The surface this minibinder covers on a glyoxalase from Clostridium botulinum runs from one face of a helix, across an adjoining strand, to a short loop. Nonpolar side chains occupy its middle, with asparagines and charged residues around them. The binder, 79 residues long, lays two helices over this patch.

Target sequence: MKIKTLDHLVLTVRDINESINFYVNVLNMDLRMLNNECSLFYADKKINLHKRPGELQPCAKYPVPGSTDLCFEVESENPSETMENKINDLKNYINKKGILIEQGPVERVGSKGPMKSIYIRDPDENLIELSIYYN

Starting binder sequence: NQEEEDLQSALDLLIDISTDYKEAFEKGDEPAPEIAKNTFLIVSEAFKKQLKEADEELREEFEKKLKEALDFAKKNFNQ

The predicted pose of the binder on its target:
Amino acid sequence: MKIKTLDHLVLTVRDINESINFYVNVLNMDLRMLNNECSLFYADKKINLHKRPGELQPCAKYPVPGSTDLCFEVESENPSETMENKINDLKNYINKKGILIEQGPVERVGSKGPMKSIYIRDPDENLIELSIYYN
Amino acid sequence: NQEEEDLQSALDLLIDISTDYKEAFEKGDEPAPEIAKNTFLIVSEAFKKQLKEADEELREEFEKKLKEALDFAKKNFNQ
Repeated sequence: MKIKTLDHLVLTVRDINESINFYVNVLNMDLRMLNNECSLFYADKKINLHKRPGELQPCAKYPVPGSTDLCFEVESENPSETMENKINDLKNYINKKGILIEQGPVERVGSKGPMKSIYIRDPDENLIELSIYYN
Repeated sequence: NQEEEDLQSALDLLIDISTDYKEAFEKGDEPAPEIAKNTFLIVSEAFKKQLKEADEELREEFEKKLKEALDFAKKNFNQ
């Protein structure tokens, strides 16, 4: 047996209206209703939102809103831009959405190597790292 | 039929969001009413996109159900 990929995550949220608004309008995810769940699609993955602990079974033992740290790789539309320009464009985008950048830009190492990151919070205070890889 | 269940779940969510608006508005729980209105628009657009992908028979059925849901939601928004 060998795990191939992480197919999806579940986030339990305090307010589904706030969470849908954030993930669709700030992070540009695509909302679909699938199998009685609110699903947020990005690239070839999804996040399912649950309105409360135990909304659907089975679920996490302790589905605490705000307990999650996530890192999303941000796609660059122009690969010829410098890292400085890419990260500044990302910062400007987040600031324009009225979202506080809690930390960054900072240097980090992700699963594919060196990257530059900023950190924000979602409505439940989950930590969201937004990262751009050097290559 | 999974496609039908998905469409019904989206309609149910629209109703729930409109109810959330009404409750937040009556409590004066700013900014929750405005957020609920914005999310209602997001879910409405997702529903219409999923509806366009549906079979013609389901599309015709759920266009009628959407109209009924919007009429119900209108009462909640007119607070």

All structures and binding effects described here are inferred by computation, and none has been observed experimentally. Each mutant is made from, and compared with, the best design so far, called the reference. Residues belong to the binder unless assigned to the target.

## Mutant 1

The pair p.Ala10Glu/p.Ala46Gln is predicted to bind worse than the starting design. The alanines rest against target Met33 and Leu31, respectively, and their successors hydrogen-bond to the backbones of those residues. However, Gln50 loses its own backbone bond and Glu53 its salt bridge, suggesting that the new polar interactions displace more useful ones.

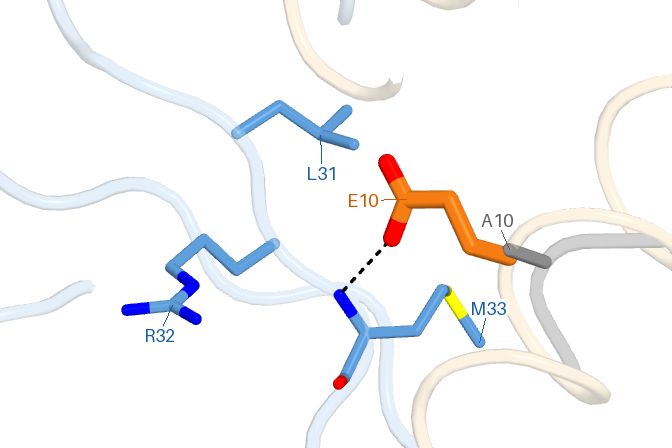
Replacement p.Ala10Glu beside target Leu31, Arg32 and Met33, with the old side chain gray, the new one orange and the target residues blue. These views use one predicted model apiece and draw its polar contacts as dashes; the description keeps to bonds found in a majority of the models.

## Mutant 2

Introducing p.Asp20Met/p.Glu53Lys is expected to hurt greatly. Methionine gives up the hydrogen bond from Asp20 to target Asn17. Lysine removes the salt bridge to target Arg32 and finds no lasting partner, plausibly because the two positive charges repel.

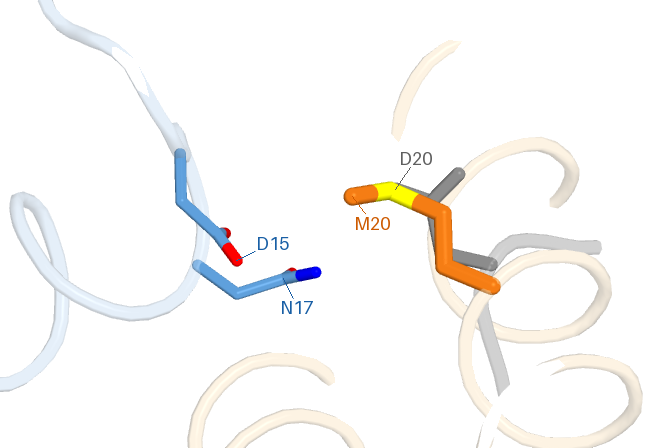
Replacement p.Asp20Met near target Asp15 and Asn17.

## Mutant 3

The combination p.Leu13Met/p.Thr39Val is computed to be favorable and becomes the reference. Met13 keeps leucine's contact with target Met33 and also reaches target Ile16. Val39 surrenders threonine's hydrogen bond to the backbone of target Asn17, but touches target Asn21 as well as Asn17 and Ile20. Broader packing appears to outweigh the polar losses, which include contacts from Ser9 and Asp16, though neither replacement can be credited alone.

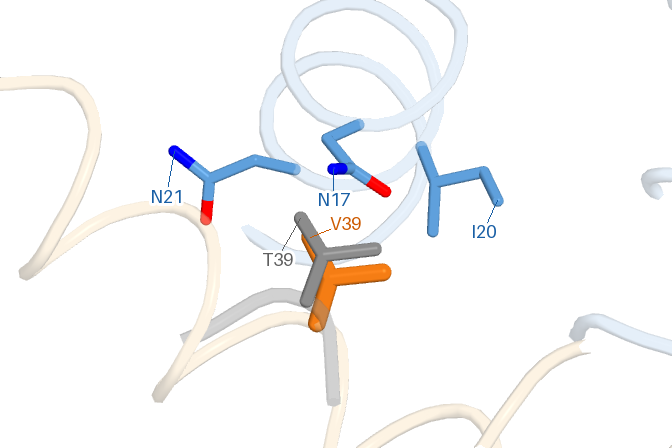
Replacement p.Thr39Val with target Asn17, Ile20 and Asn21.

## Mutant 4

By the model, p.Asp6Met/p.Val39Ile/p.Ile42Ser is much less likely to bind. No reliable bound arrangement emerges. In the reference, Asp6 bonds to the backbone of target Asn35, Val39 lies against the target helix, and Ile42 covers target Ile20, Val24 and Leu31. Removing a polar anchor and a nonpolar cover together may be too much.

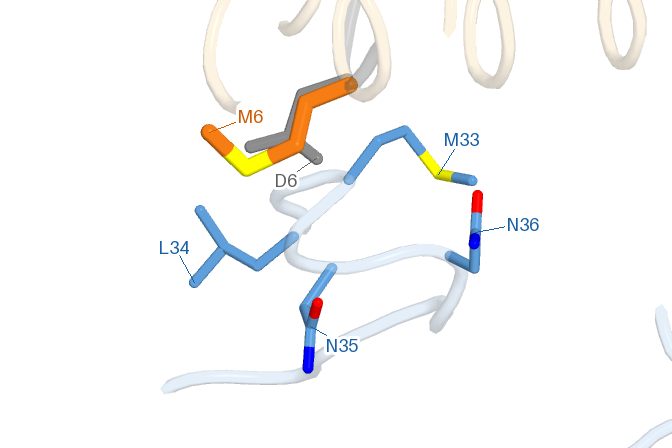
Replacement p.Asp6Met, superimposed on the reference pose, with target Met33, Leu34, Asn35 and Asn36.

## Mutant 5

The set p.Asp6Glu/p.Ala10Ser/p.Met13Lys is predicted to be severely damaging, and the binder cannot be placed with confidence. All three original residues touch target Met33. Surrounding that nonpolar side chain with a longer acid, a hydroxyl and a positive charge probably makes it costly to exclude water.

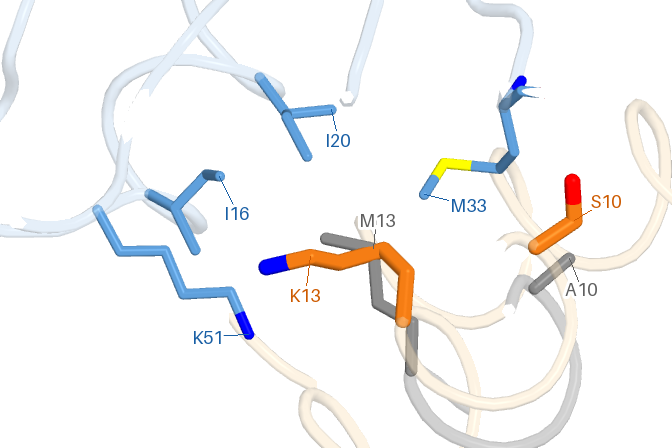
Replacements p.Met13Lys/p.Ala10Ser, overlaid on the reference pose, with target Ile16, Ile20, Met33 and Lys51.

## Mutant 6

Together, p.Asp16Leu/p.Ile17Leu/p.Ile35Ala are computed to be strongly unfavorable. Positions 16 and 17 make little or no contact before or after. Ile35, however, spans target Asn17, Glu18 and Asn21, and alanine holds none of them, making this truncation the likeliest cause. The Asp20 hydrogen bond also disappears.

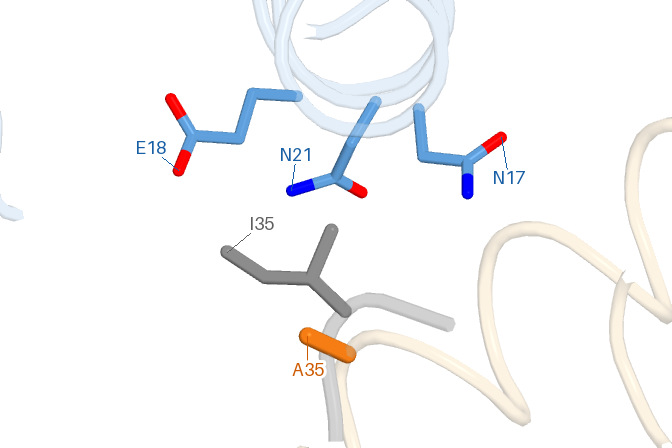
Replacement p.Ile35Ala opposite target Asn17, Glu18 and Asn21.

## Mutant 7

With p.Ile35Val/p.Gln50Glu, the design is predicted to bind far worse. Valine, one carbon shorter, retains only target Glu18. Glu50 lacks glutamine's amide donor and loses the bond to the backbone of target Met33. It pairs with target Arg32, but Glu53 stops doing so, so one salt bridge merely replaces another.

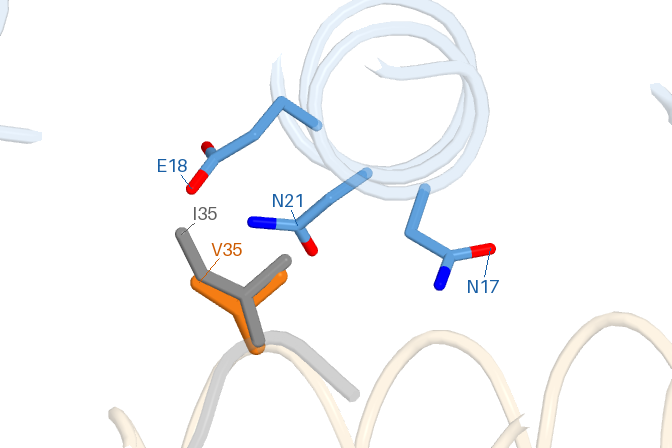
Replacement p.Ile35Val with target Asn17, Glu18 and Asn21.

## Mutant 8

The replacements p.Asp20Ser/p.Ile35Leu/p.Val43Ala are expected to hurt. Leu35 keeps isoleucine's partners, and position 43 only grazes target Leu31 in either form. The cost may lie in the missing hydrogen bond from position 20 to target Asn17, or in Val39 parting from target Asn21.

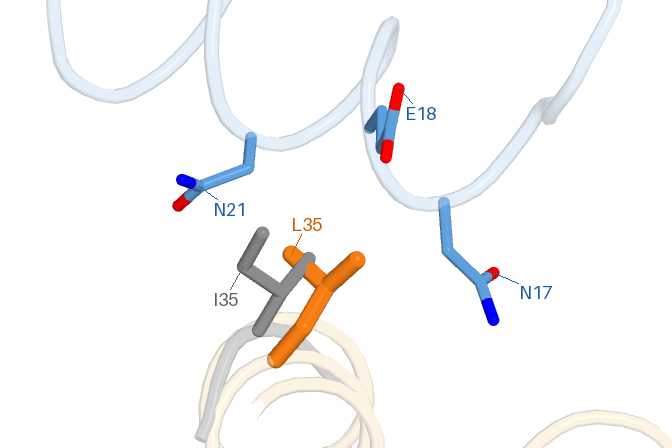
Replacement p.Ile35Leu beside target Asn17, Glu18 and Asn21.

## Mutant 9

A binder carrying p.Val43Leu/p.Glu53Asp is less likely to bind, by the model. Leu43 reaches target Leu31 and Met33, although Ala46 loses its hold on the former. Asp53 preserves the charge but not the salt bridge to target Arg32, which suggests that glutamate's length matters.

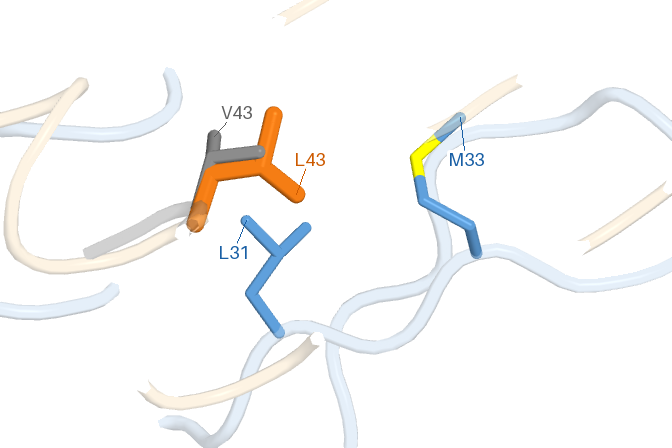
Replacement p.Val43Leu with target Leu31 and Met33.

## Mutant 10

The pair p.Asp6Gln/p.Ala46Met is predicted to be highly damaging. Gln6 loses the backbone bond to target Asn35 and only skims target Met33 and Leu34. Met46 extends from target Leu31 to Arg32 and Met33, while Ala10 and Met13 both leave target Met33. The larger residue may gain its contacts at the first helix's expense.

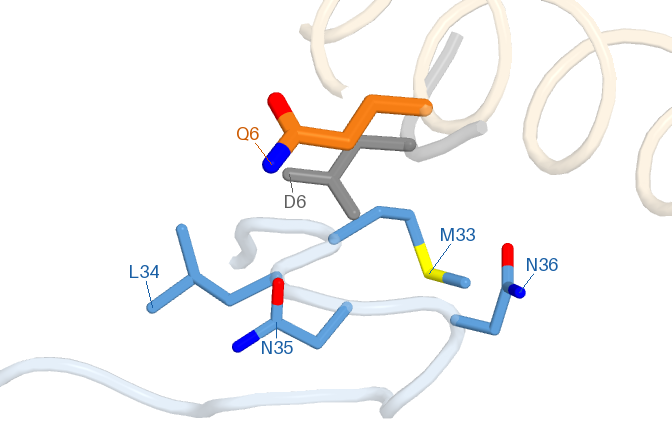
Replacement p.Asp6Gln alongside target Met33, Leu34, Asn35 and Asn36.

## Mutant 11

The effect of p.Ser9Asn/p.Ile35His is computed to be unfavorable. Asn9 gains a hydrogen bond to target Asn36, and His35 trades much of isoleucine's packing for bonds to target Glu18 and Asn21. Meanwhile, Met13 releases target Met33 and Asp20 releases target Asn17. The added hydrogen bonds, which must compete with water, apparently fail to compensate.

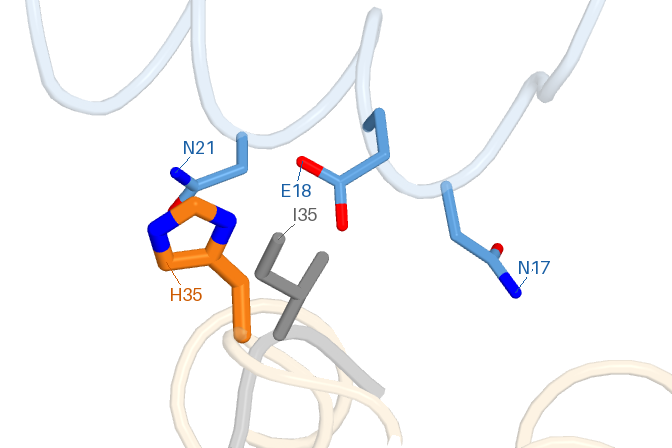
Replacement p.Ile35His facing target Asn17, Glu18 and Asn21.

## Mutant 12

Combining p.Gln2Met/p.Asn38Phe/p.Ile42Met is expected to hurt badly. Position 2 still meets target Asn35, and Phe38 settles against target Asn25, which asparagine only brushes. Met42 exchanges target Leu31 for the polar target Asn21. That may be a poorer fit, but the contacts do not explain so large a penalty.

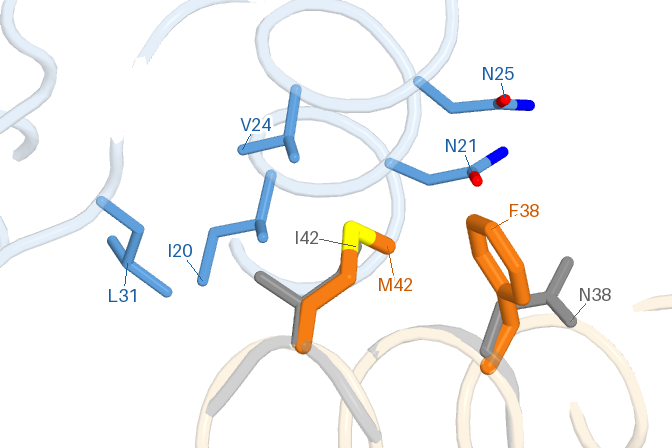
Replacements p.Ile42Met/p.Asn38Phe with target Ile20, Asn21, Val24, Asn25 and Leu31.

## Mutant 13

The p.Asp20Thr/p.Ile42Phe mutant is predicted to bind worse. Threonine does not sustain the hydrogen bond to target Asn17. Phe42 lies on target Val24 and Asn25, abandoning target Ile20 and Leu31, perhaps because a flat ring cannot settle where isoleucine does.

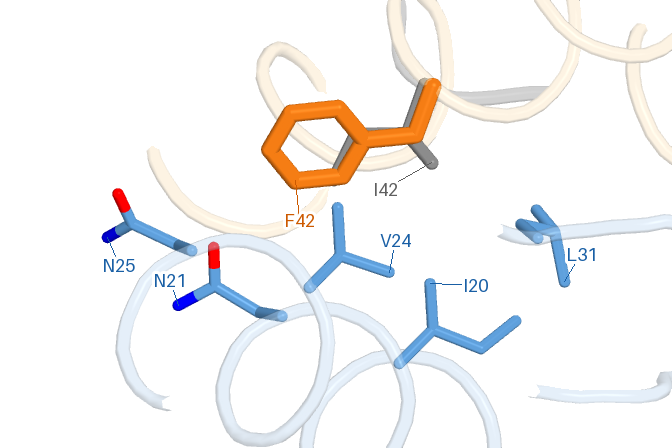
Replacement p.Ile42Phe near target Ile20, Asn21, Val24, Asn25 and Leu31.

## Mutant 14

Making p.Gln2Arg/p.Ile42Thr is predicted to be damaging. Arg2 keeps the contact with target Asn35. Thr42 hydrogen-bonds to target Asn25 but retains only target Val24 among isoleucine's partners, again pointing to the value of covering this nonpolar cluster.

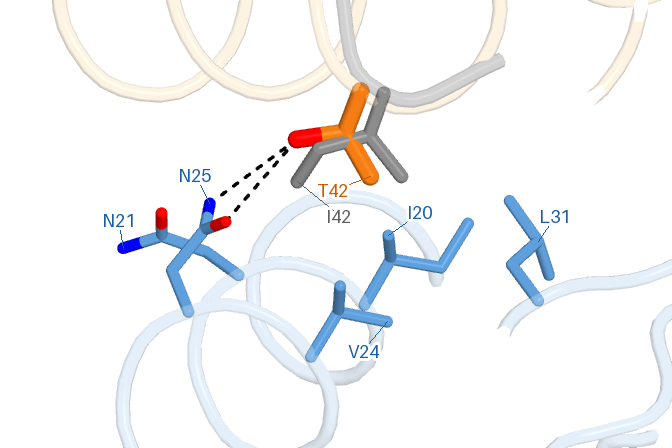
Replacement p.Ile42Thr with target Ile20, Asn21, Val24, Asn25 and Leu31.

## Mutant 15

The set p.Ser9Leu/p.Ile17Leu/p.Pro33Met is predicted to be advantageous, and all three replacements enter the reference. Where serine hardly reaches target Met33, Leu9 lies against target Met33 and Asn36. Leu17 closes onto target Asn17, while the binder's own Met33 makes no stable contact. Gln2, Glu5 and Asp6 gain hydrogen bonds to target Asn36, although Asp20 loses its bond and Ile35 leaves target Glu18. Better seating of the first helix is a plausible joint effect.

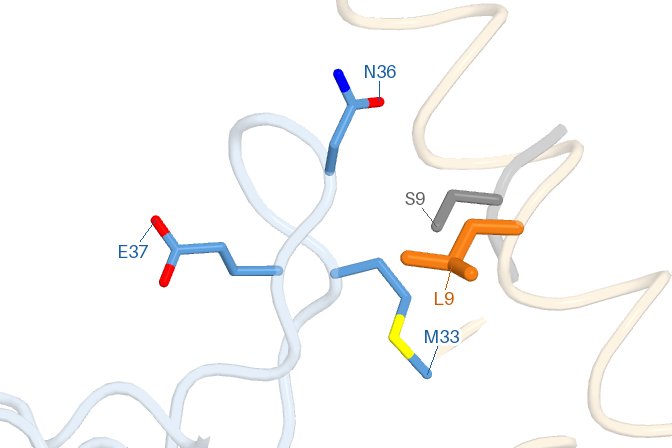
Replacement p.Ser9Leu beside target Met33, Asn36 and Glu37.

## Mutant 16

The replacements p.Ala10Leu/p.Glu30Lys/p.Ala36Leu are predicted to be tolerated, without clear gain, and are not kept. Leu10 touches target Met33 as alanine does, Lys30 stays off the interface, and Leu36 just brushes target Asn17. Ile35 regains target Glu18, possibly offsetting contacts lost by Glu5, Met13 and Leu17.

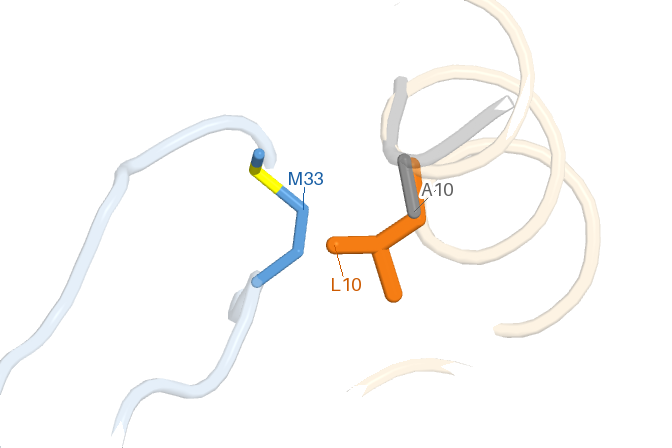
Replacement p.Ala10Leu with target Met33.

## Mutant 17

With p.Glu5Ile/p.Val39Phe/p.Gln50Lys, the design is far less likely to bind, by the model. Its placement is too uncertain to assign new contacts. Glu5 normally bonds to target Asn36, which isoleucine's side chain cannot do. Phenylalanine may also crowd the target helix, and lysine brings positive charge to a site beside target Arg32.

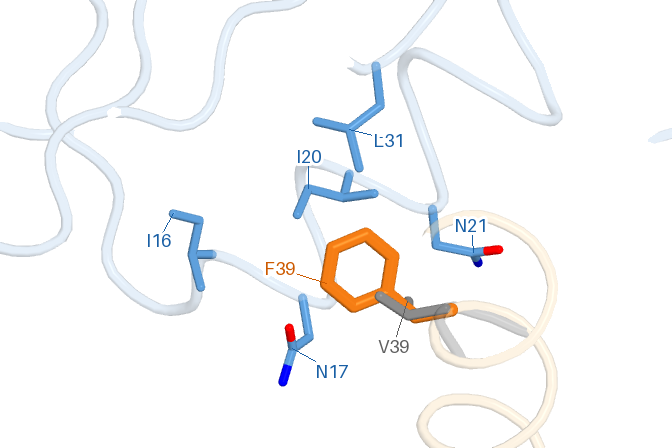
Replacement p.Val39Phe, laid onto the reference pose, with target Ile16, Asn17, Ile20, Asn21 and Leu31.

## Mutant 18

The pair p.Gln2His/p.Glu5Leu is computed to be roughly neutral, and the reference stands. Both positions lose their hydrogen bonds to target Asn36, while His2 forms one to target Asn35. These peripheral contacts seem exchangeable.

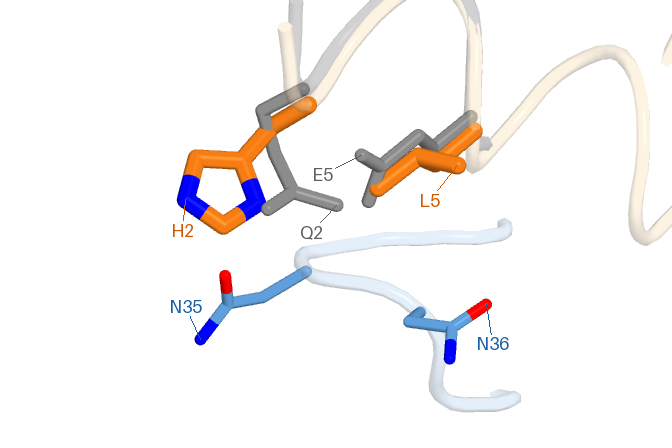
Replacements p.Gln2His/p.Glu5Leu near target Asn35 and Asn36.

## What the target asks of a binder

The best design is mutant 15, which carries p.Ser9Leu/p.Leu13Met/p.Ile17Leu/p.Pro33Met/p.Thr39Val. It is predicted to bind better than the starting design, with a confidently modelled interface.

Final binder sequence: NQEEEDLQLALDMLIDLSTDYKEAFEKGDEPAMEIAKNVFLIVSEAFKKQLKEADEELREEFEKKLKEALDFAKKNFNQ

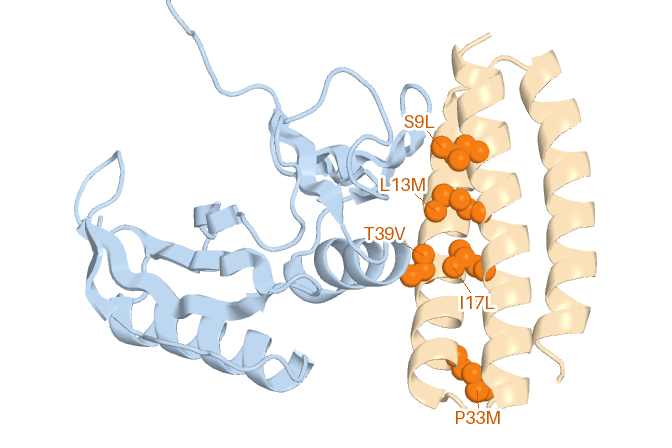
The whole final complex, with the target pale blue, the binder pale orange and side chains that differ from the start as orange spheres.

The predictions favor fitted nonpolar packing in two areas. Leu9, Ala10, Met13 and Val43 surround target Met33. Leu17, Ile35, Val39 and Ile42 follow the target helix, with Ile42 and the small Ala46 covering target Leu31. Every mutant that replaces isoleucine at 35 or 42 is predicted to bind worse.

Around this core, the predictions favor polar groups of particular length and chemistry: Asp6 for the backbone of the target loop, Gln50 for the backbone of target Met33, and Glu53 for target Arg32. Positions 2 and 5 appear more permissive.

They disfavor polar residues at 10 and 13, aromatic rings at 39 and 42, long side chains at 46, positive charge near target Arg32, and hydrogen bonds gained at the cost of core packing. Asp20 also seems worth keeping, even though its hydrogen bond is absent from the final design. Because every mutant combines replacements, each preference for a single position remains an inference.